A protein surface that mixes lysines and arginines with acids and exposed leucines poses an awkward problem: a binder has to satisfy the charges and cover the greasy patches within the same small area. The site here, made of helix, strand and loop, belonged to a Roadblock/LAMTOR2 domain-containing protein from a Xanthomonadales bacterium, and the binder was a nanobody. All structures and binding effects below are model predictions, not experimental findings.

Target: MSEKDLLVELKRVLNDYLGNVSSTESVFIATLDGHLLLDRSRFEHPLGQVSPMAGSVLGISETLASQLLKQTLQDNIVIMDKNILGLFKVQDKEDSLFFGVICDRLVNLGKMITFAKITTKEINKVLDEQNLM

Starting nanobody: QVQLQESGGGLVQAGGSLRLSCAASGNTDDIDQMGWYRQAPGKERELVAGIIEGAGTGYADSVKGRFTISRDNAKNTVYLQMNSLKPEDTAVYYCAVDTLTSPSTQGSYAYWGQGTQVTVSS

Backbone model:
């Protein structure tokens, strides 16, 4: 399976999230060091700038969870006045990707998170089909 | 590749209406995003309205209730119906699309039209 086929399948996965969570403004996939790999948006956000900062938020949150609370960080939710940013780990490996979501502030949070977990599983499935072990 | 041609721009009085069209040609089978941007003199280009396959439509707050984006899949054409036009809607309007197979991974749109001028007089 080629790199082109990988991007096609990931774009479909992102479009599916947007369809399932109608208040979603943007979705993206990035590396933990902040490189934006792919995005889809209903409403424009500066994702090239958001992605590196989101990677830092995840890194700091992981340190808090692992060093102070002796737990593994799963997800991070940032609630702001107009939007909610969700950051969801795709893999629990050290070189993993994360799935980012920006929704309207009034989104049903349970729905946002439930579909994000489904989406991270679908991203993992696509990556496994690329035989990236 | 995808080629885009906008039409329907022009001069209109405030309160009037225009309908923009954007015809896509080339490898159009895998278009999954279509949208309209606008750029006024001295301002940054902004997304006005968009359609994402399977995910529906979205609008900038400044145009909600006045503008409607629609798509005719048989003609590979996207439309922007602009009603209740205001002088602040004056801009060059650009059609943009993305495809499932495009190499672009930053910014949502790989292919852009040349733009059509909309001028709204008071």
């Amino acid at each position: 399976m080629s790199e082109k086929d990988l991007l096609v399948e990931l774009k479909r996965v992102l479009n599916d999230y947007l369809g399932n969570v109608s208040s979603t403004e943007s979705v993206f996939i990035a590396t933990l060091d902040g490189h934006l790999l792919l995005d889809r948006s209903r409403f424009e956000h500066p994702l090239g700038q958001v992605s590196p900062m989101a990677g830092s938020v995840l890194g700091i949150s992981e340190t808090l969870a692992s060093q102070l609370l002796k737990q593994t960080l799963q997800d991070n939710i940032v609630i702001m006045d107009k939007n909610i940013l969700g950051l969801f780990k795709v893999q629990d490996k050290e070189d993993s990707l994360f799935f980012g979501v920006i929704c309207d502030r009034l989104v049903n949070l349970g729905k946002m998170i439930t579909f994000a977990k489904i989406t991270t599983k679908e991203i993992n499935k696509v990556l496994d089909e690329q035989n990236l072990m | 590749q995808v080629q885009l041609q906008e039409s329907g721009g022009g001069l209109v009085q405030a309160g009037g209406s225009l309908r923009l069209s954007c015809a896509a040609s080339g490898n159009t089978d895998d278009i999954d995003q279509m949208g309209w941007y606008r750029q006024a003199p001295g301002k940054e280009r902004e997304l006005v309205a968009g359609i994402i396959e399977g995910a529906g439509t979205g609008y900038a707050d400044s145009v909600k209730g006045r503008f409607t984006i629609s798509r005719d899949n048989a003609k590979n054409t996207v439309y922007l119906q602009m009603n209740s036009l205001k002088p602040e809607d004056t801009a060059v309007y650009y059609c943009a699309v993305d495809t499932l197979t495009s190499p672009s991974t930053q910014g949502s749109y790989a292919y852009w039209g040349q733009g059509t001028q909309v001028t709204v007089s008071s």

Residues are numbered sequentially along each chain, without an antibody scheme. At the start, the nanobody's D32 and Q33 in CDR1 engaged target R40, while I52 and A55 in CDR2 rested on target N15 and L18. CDR3 ran along the target's helix from K4 to R12 and reached L36 and L37. Each candidate was built on the baseline, the best design up to that point, and compared with it.

The first candidate paired D32->E in CDR1 with L100->T in CDR3, and was expected to be a far weaker binder. D32 had hydrogen-bonded to target N15 and formed a salt bridge with R40, while L100 had lain against target V8 and R12. The model could not place the variant confidently. Either the longer acid or the smaller, more polar threonine could have been responsible.

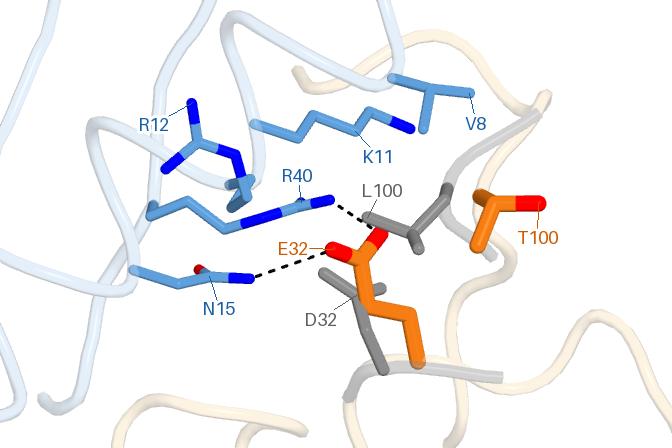
D32->E and L100->T near target V8, K11, R12, N15 and R40, with old side chains in gray, new ones in orange and target residues in blue. In every panel, a dashed line is a polar contact in that particular model; the text goes by what most predictions agree on, which may be fewer bonds.

Q106->I and S108->N, both in CDR3, left predicted binding about the same. Isoleucine leaned on target L36 as glutamine had, and asparagine touched target R40 where serine had lacked a steady partner. Neither swap was kept.

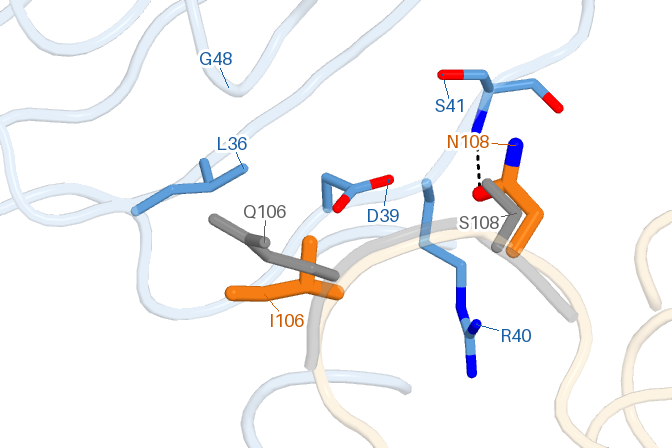
Q106->I and S108->N with target L36, D39, R40, S41 and G48.

A weaker binder was expected from S102->M with S108->Y, also in CDR3. S102 had hydrogen-bonded to target K11 through both backbone and side chain, and methionine has no hydroxyl to offer. The tyrosine added bulk as well, however, and with the pose uncertain the two effects could not be separated.

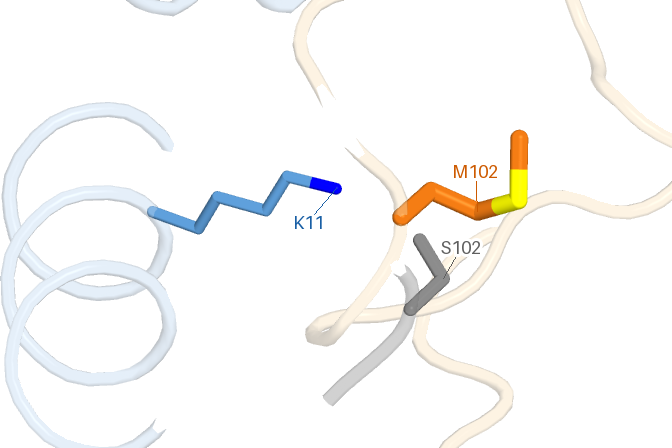
S102->M beside target K11.

Trimming a methyl group from CDR3 with T105->S made no real difference to expected binding. Threonine had sat against target L7 and L37, whereas serine only grazed D39, and the nanobody's T101 lost touch with target K4. Those contacts apparently counted for little, and the baseline stood.

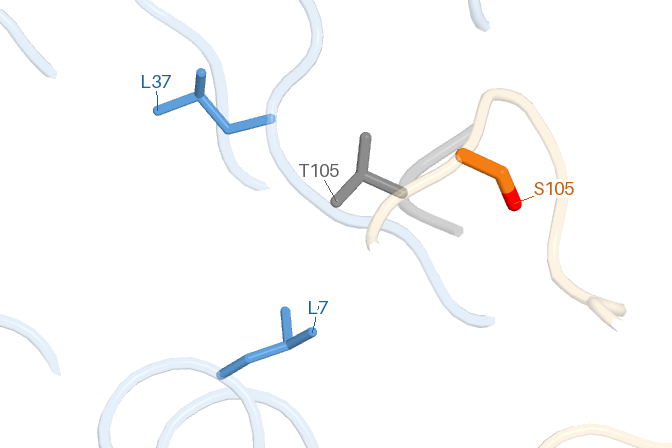
T105->S with target L7 and L37.

With T99->D in CDR3, the nanobody was expected to be a far stronger binder. The residue kept its backbone hydrogen bond to target K11, so the visible changes lay elsewhere. Framework Y37 gained a hydrogen bond to the backbone of target R42, framework R45 formed a salt bridge with target E44, and S104 bonded to target D39, while A55 lost its backbone bond to R42. An acid plausibly suited the neighborhood of K11 and R40 and helped the interface settle differently. This became the baseline.

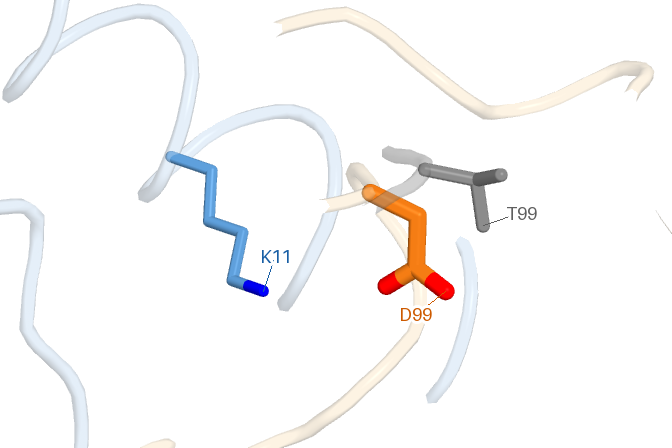
T99->D beside target K11.

G107->N, further along CDR3, gave a candidate expected to bind more weakly. Glycine's backbone had bonded to target D39 and to the backbone of H45. Asparagine kept the D39 bond and touched E44 but lost H45, and the nanobody's S104 and T105 each lost a bond to D39. Although Y37 and A55 found new contacts, a side chain here seemed to disturb the close approach of the loop.

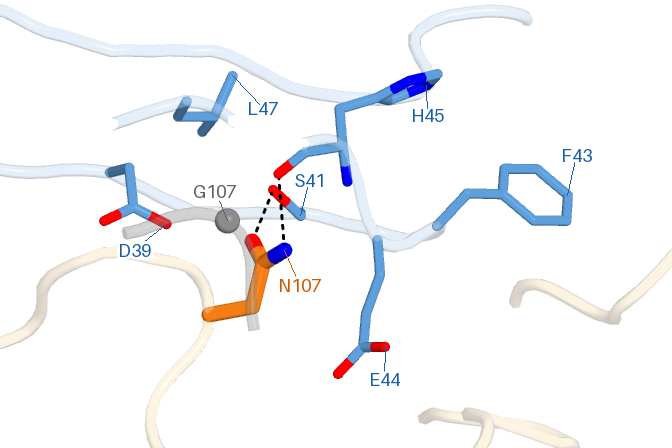
G107->N among target D39, S41, F43, E44, H45 and L47.

The CDR3 swap L100->W was expected to make a far weaker binder. Leucine had fitted against target V8 and R12, and no reliable pose emerged with tryptophan. The broad, rigid ring may have been too much for that spot on the helix.

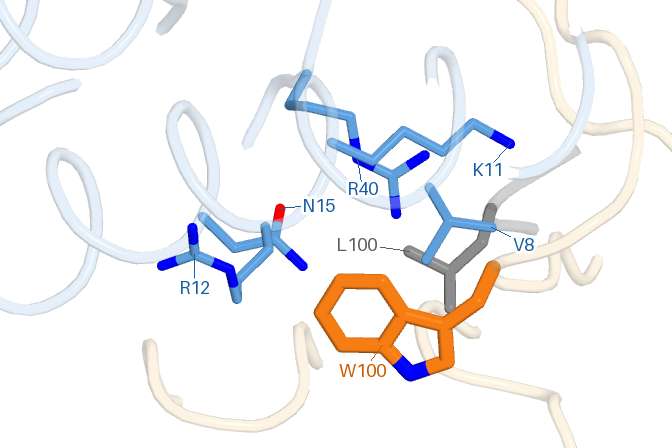
L100->W with target V8, K11, R12, N15 and R40.

In CDR2, I52->N sharply lowered predicted binding. Isoleucine had packed against target N15 and R42, and the asparagine variant could not be placed with confidence. Even polar target residues have carbon atoms to cover, a job that probably suited a hydrocarbon better than an amide.

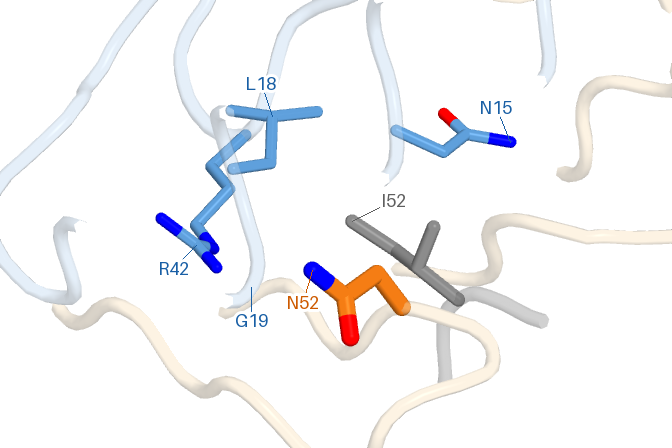
I52->N near target N15, L18, G19 and R42.

Returning to CDR3, G107->W produced what was expected to be a far weaker binder. Tryptophan spread over target S41, F43, E44 and H45, but glycine's backbone bonds to D39 and H45 disappeared, as did the bonds from the nanobody's T105 to D39. As with asparagine, extra side-chain contact seemed a poor trade for backbone hydrogen bonds.

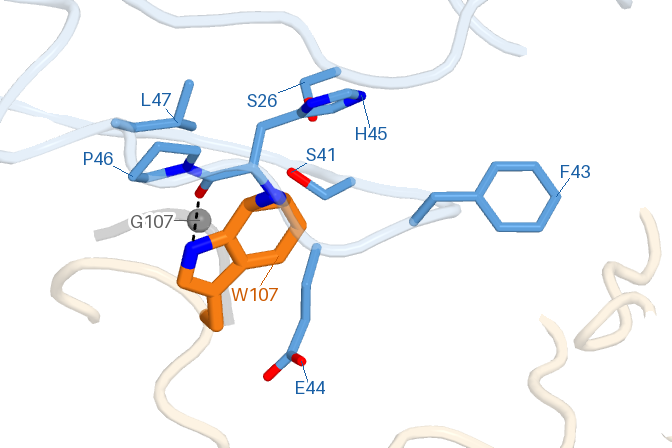
G107->W with target S26, S41, F43, E44, H45, P46 and L47.

The candidate carrying A55->I in CDR2 was expected to bind far more weakly. Alanine's methyl group had rested on target L18, while isoleucine left the pose unresolved. A larger hydrophobic group might look like a natural partner for leucine, but there may have been no room for its branches.

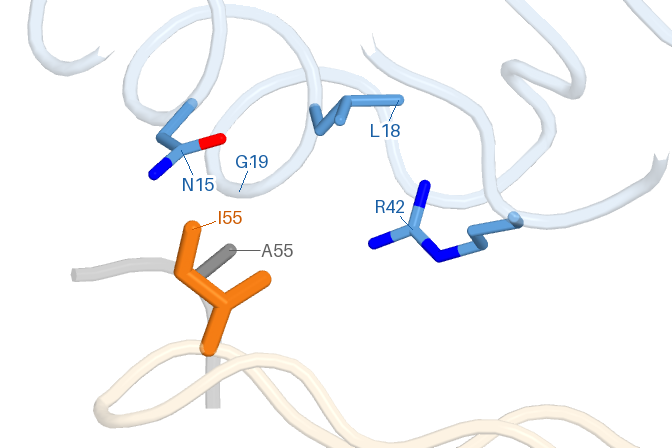
A55->I near target N15, L18, G19 and R42.

Combining L100->R and Q106->L in CDR3 led to a large fall in predicted binding, and no dependable pose. L100 had covered target V8 and R12, and Q106 had touched target L36 and G48 while its backbone bonded to D39 and L47. Arginine would bring positive charge close to target K11 and R12, making it a reasonable suspect, though neither swap was tested alone.

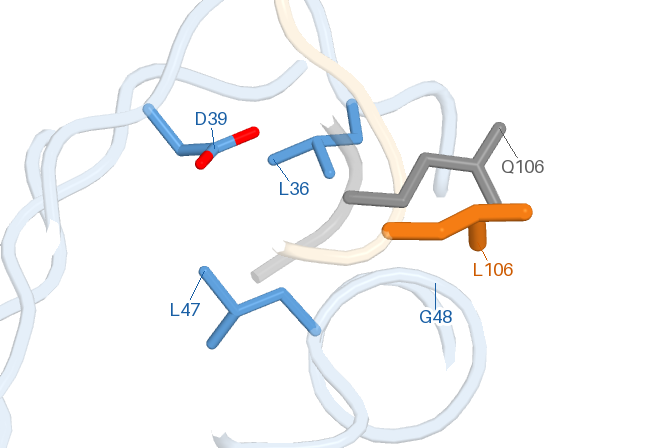
Q106->L with target L36, D39, L47 and G48.

Q33->E in CDR1 was expected to yield a far weaker binder. Glutamine had hydrogen-bonded to target R40 and the backbone of S41. Glutamate made a salt bridge with R40 but gave up S41, and bonds from the nanobody's T105 and Q106 to target D39 went too. An amide can both donate and accept hydrogen bonds, whereas a carboxylate only accepts, which may have mattered more than the charge.

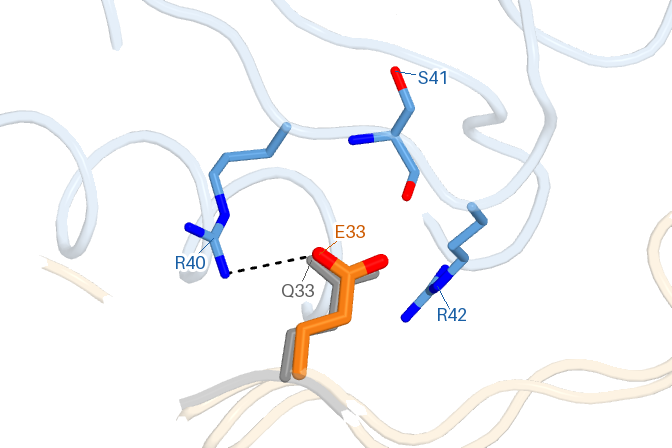
Q33->E with target R40, S41 and R42.

For G58->Y in CDR2, the expectation was a far stronger binder. Glycine had made no lasting contact, but tyrosine lay against target R42, and aromatic rings are good partners for arginine's flat, charged tip. The nanobody's Q33 and I52 also gained packing on target R40, and Y37 on E44, suggesting a snugger fit overall. The tyrosine joined D99 in the baseline.

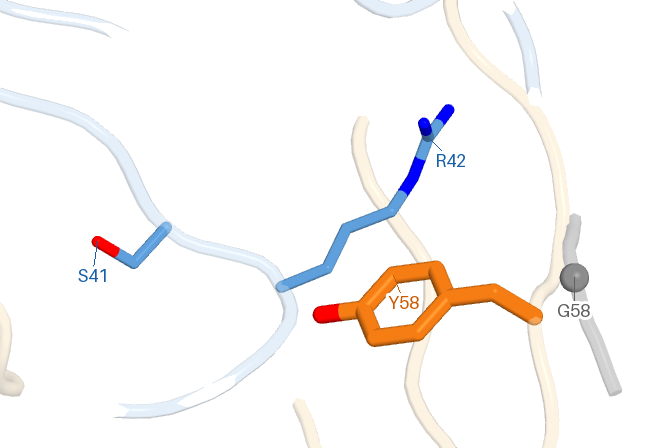
G58->Y beside target S41 and R42.

Q33->E, tried on this new baseline, was again expected to be a far weaker binder. Glutamine had by then both packed on and bonded to target R40, besides holding the S41 backbone. This time glutamate gave no trustworthy pose, consistent with a need for the amide.

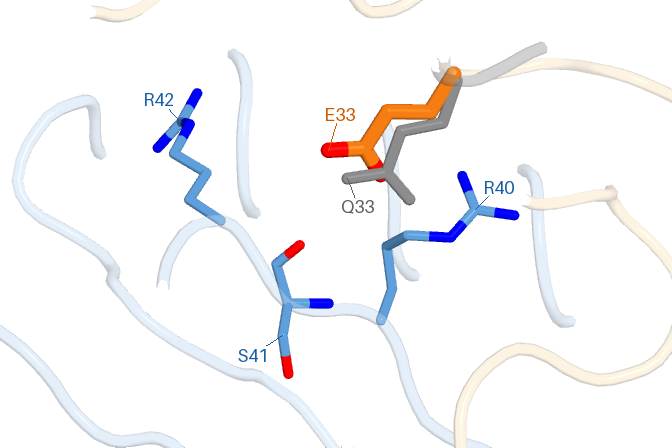
Q33->E, laid onto the earlier design's pose, with target R40, S41 and R42.

Making D98->Y in CDR3 weakened predicted binding. Aspartate had formed salt bridges with target K11 and R40, while tyrosine found no steady partner. The nanobody's L100 gained a backbone bond to K11, but Q33 and Y37 lost contacts. A spot between positive charges apparently called for an acid.

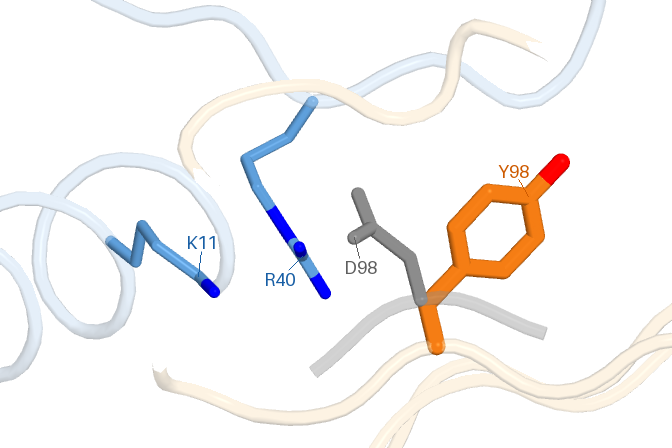
D98->Y with target K11 and R40.

Together, G54->R in CDR2 and Q106->E in CDR3 were expected to make a stronger binder. Where glycine had no steady contact, arginine packed on target R12 and N15 and formed a salt bridge with D16, despite the like charge of R12 nearby. The backbone of neighboring E53 gained a bond to target N15. Glutamate kept glutamine's contact with target L36 and its backbone bonds to D39 and L47, and also touched G48. More changed around the arginine, but the gain could only be credited to the pair, and both were kept.

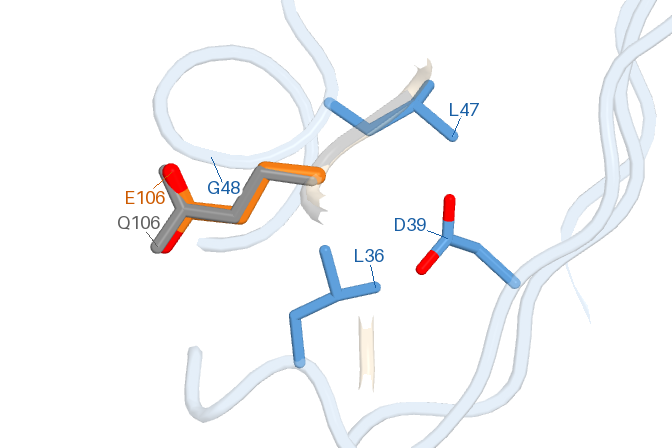
Q106->E with target L36, D39, L47 and G48.

That candidate was the best overall, carrying G54->R, G58->Y, T99->D and Q106->E. It had a confidently modelled interface and was expected to be a far stronger binder than the starting nanobody.

Final nanobody: QVQLQESGGGLVQAGGSLRLSCAASGNTDDIDQMGWYRQAPGKERELVAGIIERAGTYYADSVKGRFTISRDNAKNTVYLQMNSLKPEDTAVYYCAVDDLTSPSTEGSYAYWGQGTQVTVSS

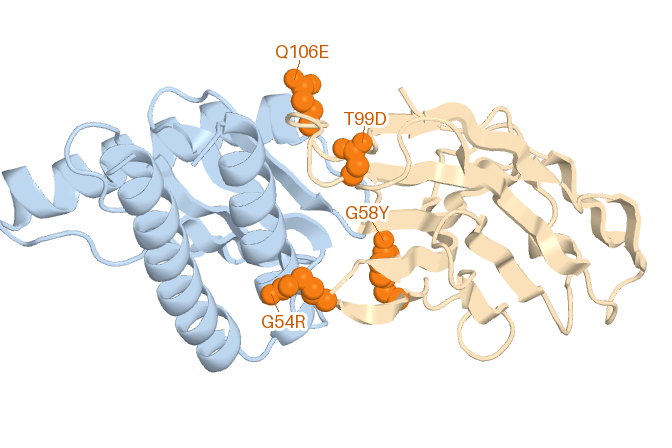
The whole final complex, with the target in pale blue, the binder in pale orange and side chains that differ from the start as orange spheres.

The predictions favor a binder that meets target K11 and R40 with aspartates at 98 and 99, alongside the original D32, and keeps glutamine at 33 to bond with R40 and the S41 backbone. They favor tyrosine at 58 against target R42, and modest hydrophobic side chains along the helix: L100 on target V8 and R12, I52 on N15, and A55 on L18. The nanobody's 104 to 107 stretch should stay hydrogen-bonded to target D39, with glycine at 107 also holding the H45 backbone. Arginine at 54, reaching target D16, and glutamate at 106 are supported as a pair. The swaps to avoid are those that add bulk at 55, 100 or 107, make 52 polar, remove the acid at 98, or trade the amide at 33 for a charge.